# Recognition of a RelE/StbE toxin by a nanobody

The starting design was a nanobody (VHH) that lay against an acidic helix and its adjoining loops on a type II toxin-antitoxin system mRNA interferase toxin of the RelE/StbE family, from Desulfuromonadia. All structures and binding outcomes described here were predicted from modelled complexes, not measured.

Target sequence: MAWKVEISNIAERQIRKLDRPIQKRILDWLDDRIDGCKDPRHFGEPLKGDRAGLWRYRIGPYRILCELQDGRLVVLALNVGHRREIYSRKIKK

Starting nanobody: EVQLVESGGGLVQAGGSLGLSCSASGLTVSSYSMGWYRQAPGKQREFVARITKKGVTDYADTVKGRFTISRDNAKNTVYLQMNSLKPEDTAVYYCSSHKISSPDYWGQGTLVTVSS

The predicted pose of the binder on its target:
Amino acid sequence: MAWKVEISNIAERQIRKLDRPIQKRILDWLDDRIDGCKDPRHFGEPLKGDRAGLWRYRIGPYRILCELQDGRLVVLALNVGHRREIYSRKIKK
Amino acid sequence: EVQLVESGGGLVQAGGSLGLSCSASGLTVSSYSMGWYRQAPGKQREFVARITKKGVTDYADTVKGRFTISRDNAKNTVYLQMNSLKPEDTAVYYCSSHKISSPDYWGQGTLVTVSS
């Protein structure tokens, strides 16, 4: 029933590049809203287009892109960053 | 400095009941997802029960309806009430904690033996 948040290596590096108060704000938000919740979709929005199947959380100007793994009850954070940067960087492989 | 100390283990007859406690220091149980796991000799550690910081509970299928996890935030303590005990519930029971920004913590365990 309860979902668990996991953070990918890429998302972890992205969080570590942020100022420490922002890191705490993002991690606290995930702890408070998503980790241990019954329905991780309640607080987020599904993405469309090229990112169909992924979900997004919004924390002020920051975004968390996630995969929801129903079989494991895991919310996997894939990318974290400012809304202007997080979409631009996925294009530059 | 985080310490989780289980207590309440012992010998009990099949069909009986036993209450376990997990006393925490160095963390506030209401800020963590707290859980119970168990390990029988020669077997892998398995999930038993979890209570999230929002109070959502979750149980392994093998214990659902017989075991109840709860917490007392004022005493900084998590409990596992075990009813209708069976010999297959015999194991060392471990208290655990989880929070995204912290490592997981584990207690030393308390032995529960259920005799026929």
């Amino acid at each position: 029933m309860a979902w668990k948040v996991e953070i990918s290596n890429i998302a972890e590096r992205q969080i570590r590049k942020l100022d420490r108060p922002i890191q705490k704000r993002i991690l606290d938000w995930l702890d408070d809203r998503i980790d241990g919740c019954k329905d991780p979709r309640h607080f987020g929005e599904p993405l469309k287009g090229d990112r169909a199947g992924l979900w997004r959380y919004r924390i002020g100007p920051y975004r968390i892109l996630c995969e929801l793994q129903d079989g494991r009850l895991v919310v996997l954070a894939l990318n974290v960053g400012h809304r202007r940067e997080i979409y631009s960087r996925k294009i530059k492989k | 400095e985080v310490q989780l100390v289980e207590s309440g283990g012992g010998l009990v007859q099949a069909g009986g009941s036993l209450g376990l406690s997990c006393s925490a220091s160095g963390l506030t149980v209401s800020s963590y997802s707290m859980g119970w796991y168990r390990q029988a000799p020669g077997k892998q550690r398995e999930f038993v029960a979890r209570i999230t910081k929002k109070g959502v509970t979750d149980y392994a299928d093998t214990v659902k309806g017989r075991f109840t996890i709860s917490r007392d935030n004022a005493k900084n303590t998590v409990y596992l009430q075990m009813n209708s005990l069976k010999p297959e519930d015999t194991a060392v029971y471990y208290c655990s904690s989880h929070k995204i920004s912290s490592p997981d913590y584990w207690g030393q365990g308390t032995l529960v033996t259920v005799s026929s």

Residues are numbered sequentially along each chain, without an antibody numbering scheme. In the nanobody's CDR2 loop, Thr52 rested on target Gly36, Lys53 and Lys54 engaged target Asp32, Val56 leaned on target Lys38, and Asp58 met target Met1. In CDR3, His98 touched target Lys4 and hydrogen-bonded to Asp35, while Ile100 lay between a target strand and the helix.

Each candidate carried changes to the nanobody and was compared with the baseline, the best design up to that point.

## 1. Ile100Tyr

Ile100 packed against target Val5, Ile7, Leu30, Asp31 and Asp35, and its backbone hydrogen-bonded to Asp31. With tyrosine there, the modelled interface deteriorated. The candidate could not be placed reliably, perhaps because a rigid aromatic ring suited this site poorly.

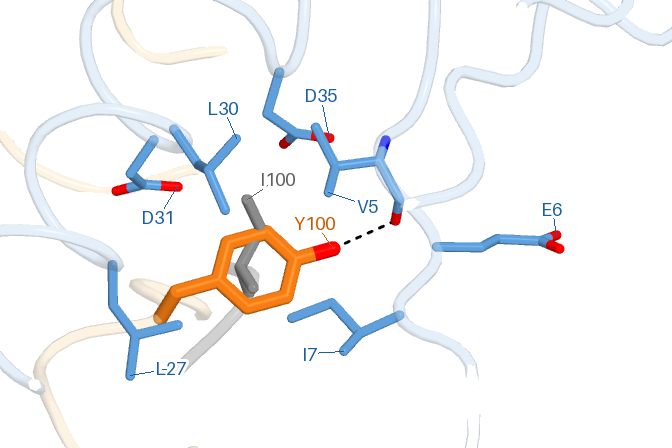
Ile100Tyr near target Val5, Ile7, Leu30 and Asp31, with the old side chain gray, the new one orange and target residues blue. Dashes in these pictures mark polar contacts in a single prediction; the text follows the consensus of the predictions, so the two can differ.

## 2. Val29Ile

Val29, in CDR1, had no lasting contact with the target. Enlarging it to isoleucine was disfavored by the calculation. The binding geometry was uncertain, and contacts offered no explanation.

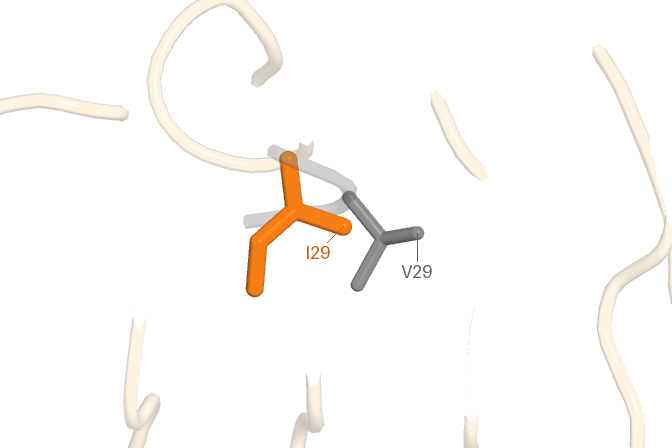
Val29Ile, with no target residue near enough to be drawn.

## 3. Lys99Tyr

Lys99, in CDR3, only grazed target Asp31. Its replacement by tyrosine brought a predicted loss. No dependable arrangement emerged, but removing a positive charge beside an acidic helix was a plausible cause.

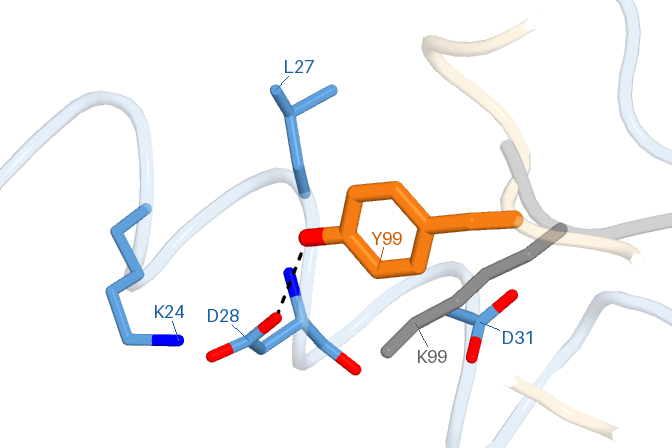
Lys99Tyr beside target Lys24, Leu27, Asp28 and Asp31.

## 4. Lys53Arg and Ile100Gly

Lys53 formed a salt bridge with target Asp32, and Ile100 occupied the patch around target Val5 and Leu30. Changing them to arginine and glycine made the modelled interface deteriorate and left the placement unresolved. Glycine offers no side chain for packing, although its effect could not be separated from that of arginine.

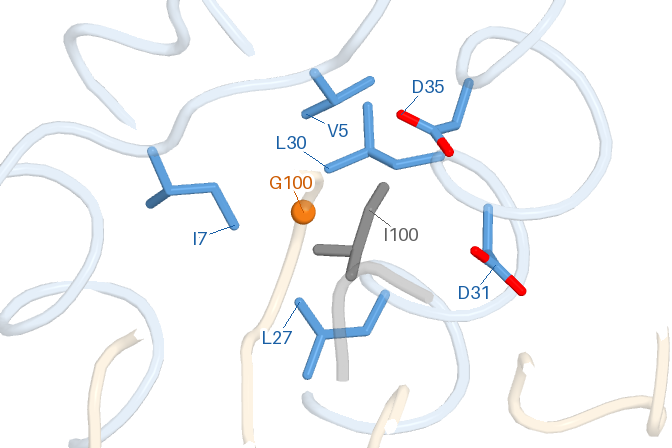
Ile100Gly with target Val5, Ile7, Leu30 and Asp31.

## 5. Ser101Trp

Ser101, in CDR3, lightly brushed target Leu27. Tryptophan left the predicted outcome essentially unchanged. Without a trustworthy model of the complex, little could be said about the large ring's contacts, and the baseline was kept.

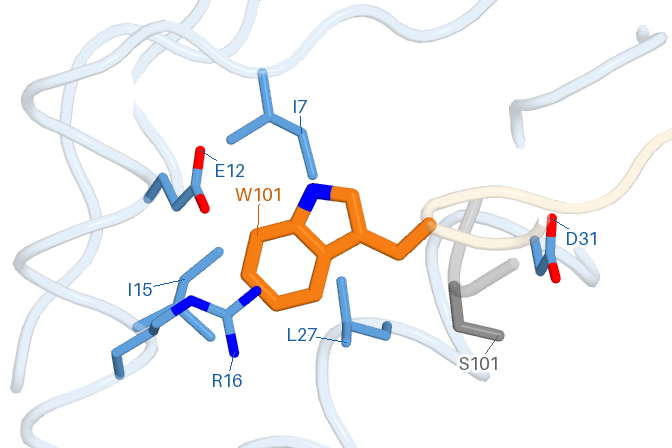
Ser101Trp among target Ile7, Ile15, Leu27 and Asp31.

## 6. Ile100Asn

Asparagine replaced the isoleucine lying against target Val5, Ile7 and Leu30. The calculation disfavored it and gave no firm placement. Although similar in size, asparagine carries an amide that would probably give up water without finding good partners among these nonpolar side chains.

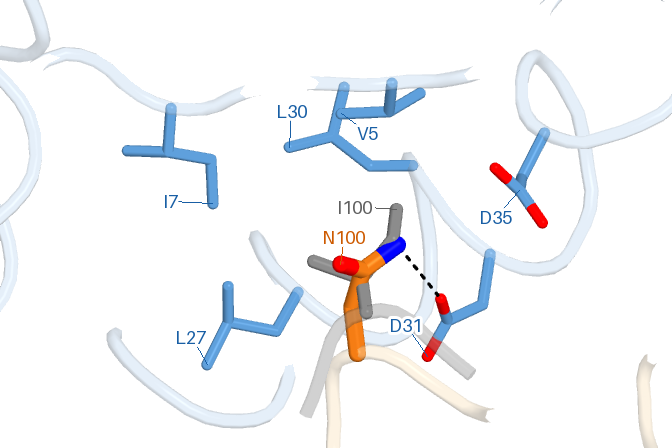
Ile100Asn facing target Val5, Ile7 and Leu30.

## 7. Lys99Arg

Lys99, with its glancing contact on target Asp31, became arginine. The result was a predicted gain, and this candidate became the baseline.

Arg99 packed against target Asp31 and formed salt bridges with Asp28, Asp31 and Asp32. Its broad guanidinium group can address neighboring carboxylates together, which probably explained its advantage over lysine and tyrosine. Nearby, Lys53 gained a salt bridge to target Asp35, Lys54 came against target Arg33, and the Ser101 backbone hydrogen-bonded to target Asp31. His98 lost its contact with target Lys4, as did Ile100 with target Ile7.

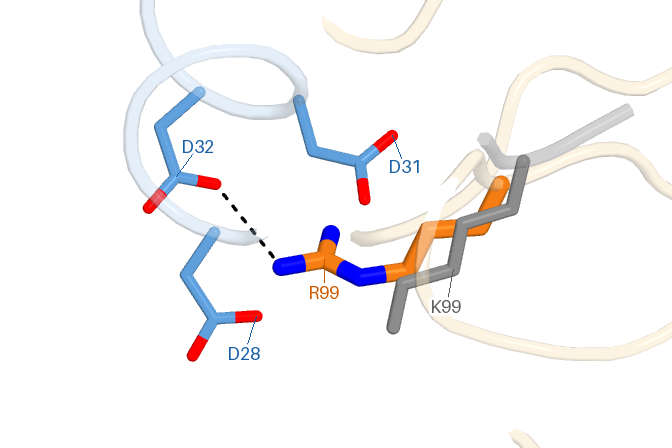
Lys99Arg beside target Asp28, Asp31 and Asp32.

## 8. His98Asp

In the baseline, His98 made only faint contact with target Asp35. Aspartate in its place caused a large predicted loss. The complex could not be modelled with confidence, but repulsion between adjacent carboxylates was a likely contributor.

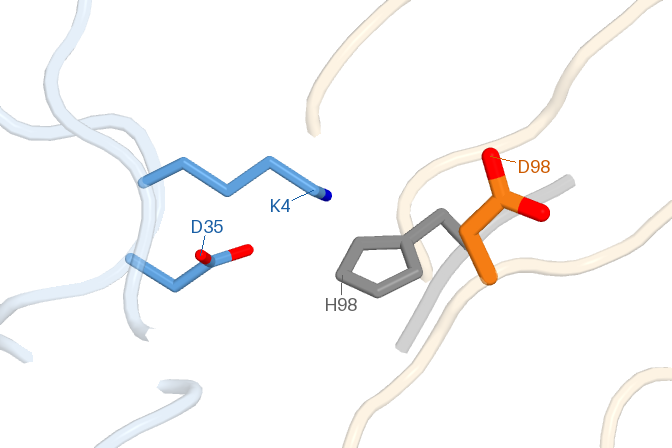
His98Asp near target Lys4 and Asp35.

## 9. Ile100Lys and Ser101Asn

Ile100 packed against target Val5, Leu30, Asp31 and Asp35, while Ser101 hydrogen-bonded to Asp31 through both side chain and backbone. With lysine and asparagine substituted, the modelled interface deteriorated sharply, and no reliable arrangement was found. A charge on the nonpolar patch, disturbed hydrogen bonding, or both could have been responsible.

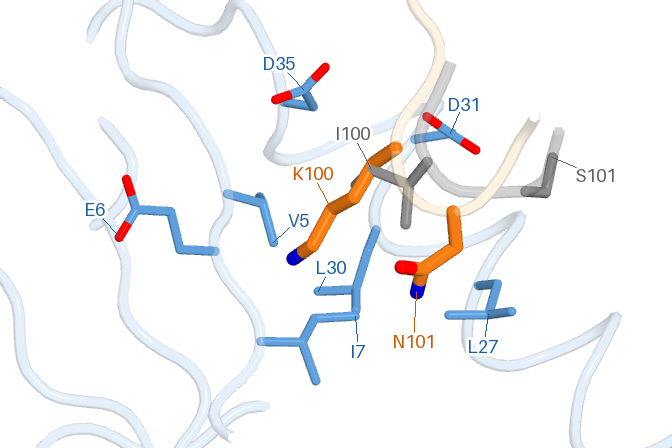
Ile100Lys and Ser101Asn laid onto the earlier design's pose, near target Val5, Leu30 and Asp31.

## 10. Lys54Gln

Lys54 hydrogen-bonded to the backbone of target Asp32 and lay against target Arg33. Glutamine was strongly favored by the calculation and entered the baseline.

Gln54 hydrogen-bonded to the backbone of target Asp32 and Asp35 and packed on Gly36. A neutral amide suits exposed backbone at the end of a helix, and the change may also have relieved repulsion from target Arg33. Elsewhere, Asp58 gained a hydrogen bond to the backbone of target Ala2, while Lys53 lost one to that of target Asp31.

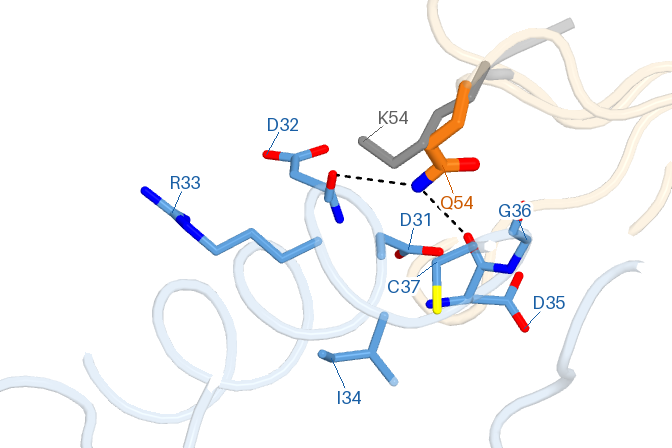
Lys54Gln alongside target Asp32, Arg33, Asp35 and Gly36.

## 11. Lys53Ala and Thr57Ile

Lys53 packed on target Asp31 and formed a salt bridge with Asp35; Thr57, also in CDR2, had no persistent target contact. With alanine and isoleucine at these positions, the modelled interface improved, and both changes were carried forward.

Neither new residue touched the target consistently, but Gln54 gained a hydrogen bond to the backbone of target Asp31. The pair may have let the loop settle closer to the helix. Neither change could be credited alone, though the salt bridge was evidently dispensable in this combination.

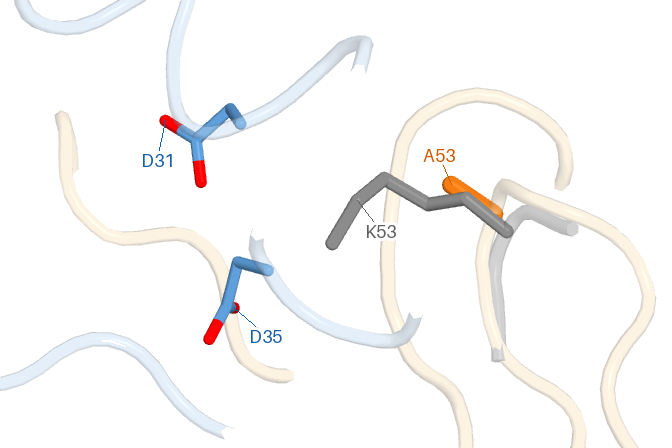
Lys53Ala near target Asp31 and Asp35.

## 12. Thr52Leu and Ile100Tyr

Thr52 packed on target Gly36 and hydrogen-bonded to its backbone, and Ile100 still lay on target Val5 and Leu30. Introducing leucine and tyrosine produced a large predicted loss, with no credible placement. Tyrosine had already been disfavored alone; leucine, which is bulkier than threonine and lacks its hydroxyl, may have added to the problem.

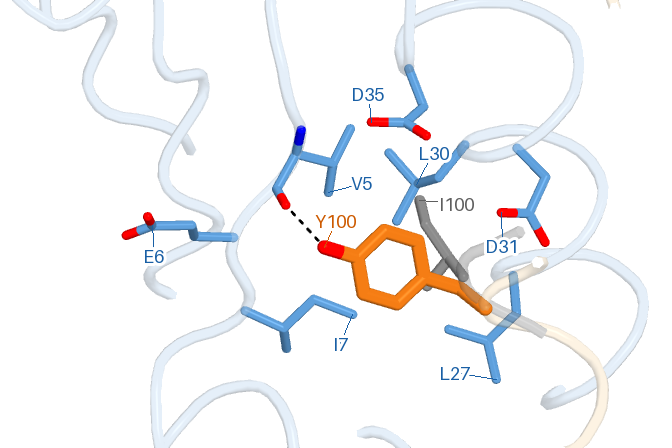
Ile100Tyr with target Val5, Ile7, Leu30 and Asp31.

## 13. Asp58Ser and Ile100Val

Asp58 rested on target Met1 and hydrogen-bonded to the backbone of Ala2, while Ile100 covered target Val5 and Leu30. Shortening them to serine and valine was strongly disfavored by the calculation.

Ser58 scarcely reached target Met1 and Ala2. Val100 kept the backbone hydrogen bond to target Asp31 and touched Ile7, but no longer met Leu30. Gln54 also lost its packing on target Gly36, and Ser101 a hydrogen bond to target Asp28. Either shortened side chain could have loosened the fit.

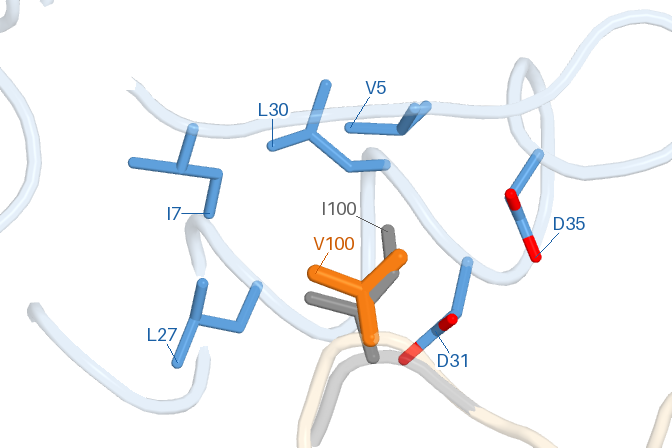
Ile100Val near target Val5, Ile7, Leu30 and Asp31.

## 14. Ile100Phe

Ile100, in contact with target Val5, Leu30, Asp31 and Asp35, was changed to phenylalanine. The modelled interface deteriorated markedly.

The ring retained those contacts and added target Ile7 and Leu27, but Ser101 lost its hydrogen bond to target Asp28. Wider contact did not mean a better fit. As suspected for tyrosine, the ring's bulk may have displaced CDR3 from the helix.

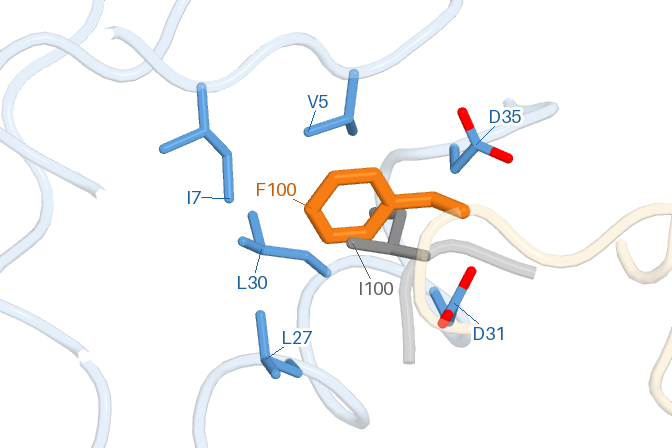
Ile100Phe among target Val5, Ile7, Leu27 and Leu30.

## 15. Val56Tyr

Val56 nestled against target Ala2, Cys37 and Lys38. A large predicted loss followed its replacement by tyrosine. Tyr56 still touched target Cys37 and Lys38 but no longer Ala2, suggesting that compact valine fitted between the target's N-terminus and this loop in a way the ring could not.

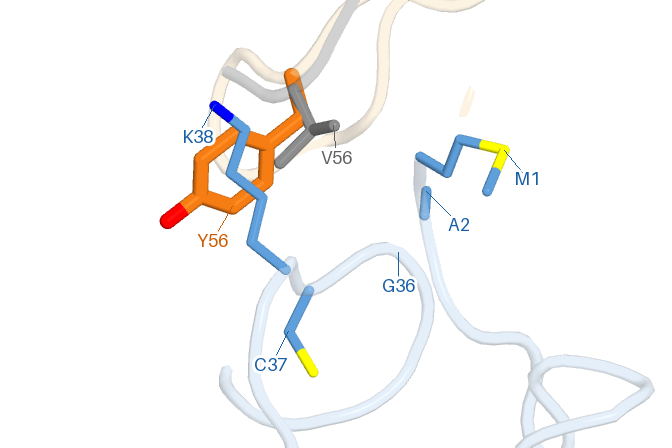
Val56Tyr beside target Ala2, Cys37 and Lys38.

## 16. Thr52Ser and Ile100Leu

Thr52 contacted target Gly36 through packing and a hydrogen bond, and Ile100 lay on target Val5, Leu30, Asp31 and Asp35. Serine and leucine together gave a predicted gain and were adopted into the baseline.

Ser52 preserved both interactions with target Gly36. Leu100 kept the contacts of isoleucine and also reached target Leu27, although Gln54 lost its packing on target Gly36. Leucine branches farther from the backbone and may have extended the packing without the bulk of a ring, but its contribution was not separated from that of serine.

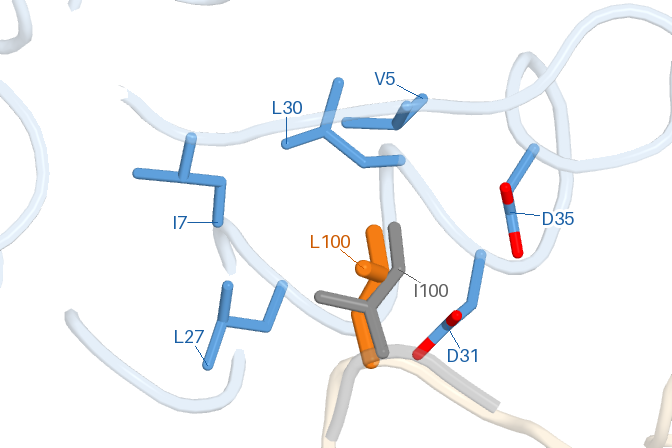
Ile100Leu with target Val5, Leu27, Leu30 and Asp31.

## 17. Leu100Glu

Glutamate replaced Leu100, which packed against target Val5, Leu27, Leu30, Asp31 and Asp35. The calculation strongly disfavored the change and could not position the candidate reliably. A carboxylate here would probably be both poorly solvated and repelled by the target's aspartates.

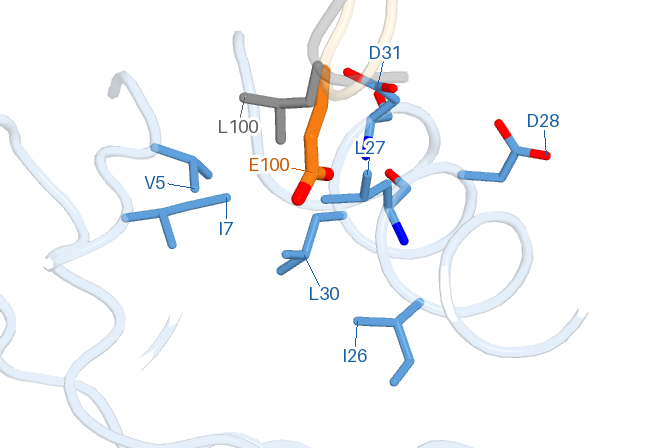
Leu100Glu laid onto the earlier design's pose, near target Val5, Leu27, Leu30 and Asp31.

## The resulting design

Candidate 16 was the best overall, carrying Thr52Ser, Lys53Ala, Lys54Gln, Thr57Ile, Lys99Arg and Ile100Leu. Its interface was modelled with confidence and was predicted to be far better than that of the starting design.

Final nanobody: EVQLVESGGGLVQAGGSLGLSCSASGLTVSSYSMGWYRQAPGKQREFVARISAQGVIDYADTVKGRFTISRDNAKNTVYLQMNSLKPEDTAVYYCSSHRLSSPDYWGQGTLVTVSS

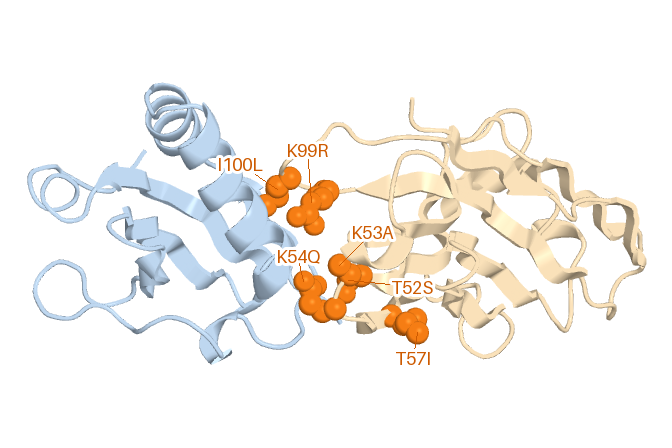
The whole final complex, with the target pale blue, the nanobody pale orange and side chains that differ from the start as orange spheres.

## What this target wants from a binder

In CDR3, the predictions favored arginine at position 99, spanning target Asp28, Asp31 and Asp32, next to a medium-sized aliphatic residue at position 100, leucine or isoleucine, on the patch around target Val5 and Leu30. Flanking hydrogen bonds ran from His98 to target Asp35 and from Ser101 to target Asp28 and Asp31.

In CDR2, they favored neutral glutamine at position 54 for the target backbone at Asp31, Asp32 and Asp35, and compact valine at position 56 against target Ala2, Cys37 and Lys38. A small hydroxyl side chain at position 52 and aspartate at position 58 held target Gly36 and the N-terminus, respectively, though neither position was varied alone.

The calculations argued against aromatic rings at positions 56, 99 and 100, acidic residues at 98 and 100, and a polar amide at 100. Positive charge was not uniformly useful despite the acidic surface: it was favored at position 99, while the best design had shed the lysines at 53 and 54.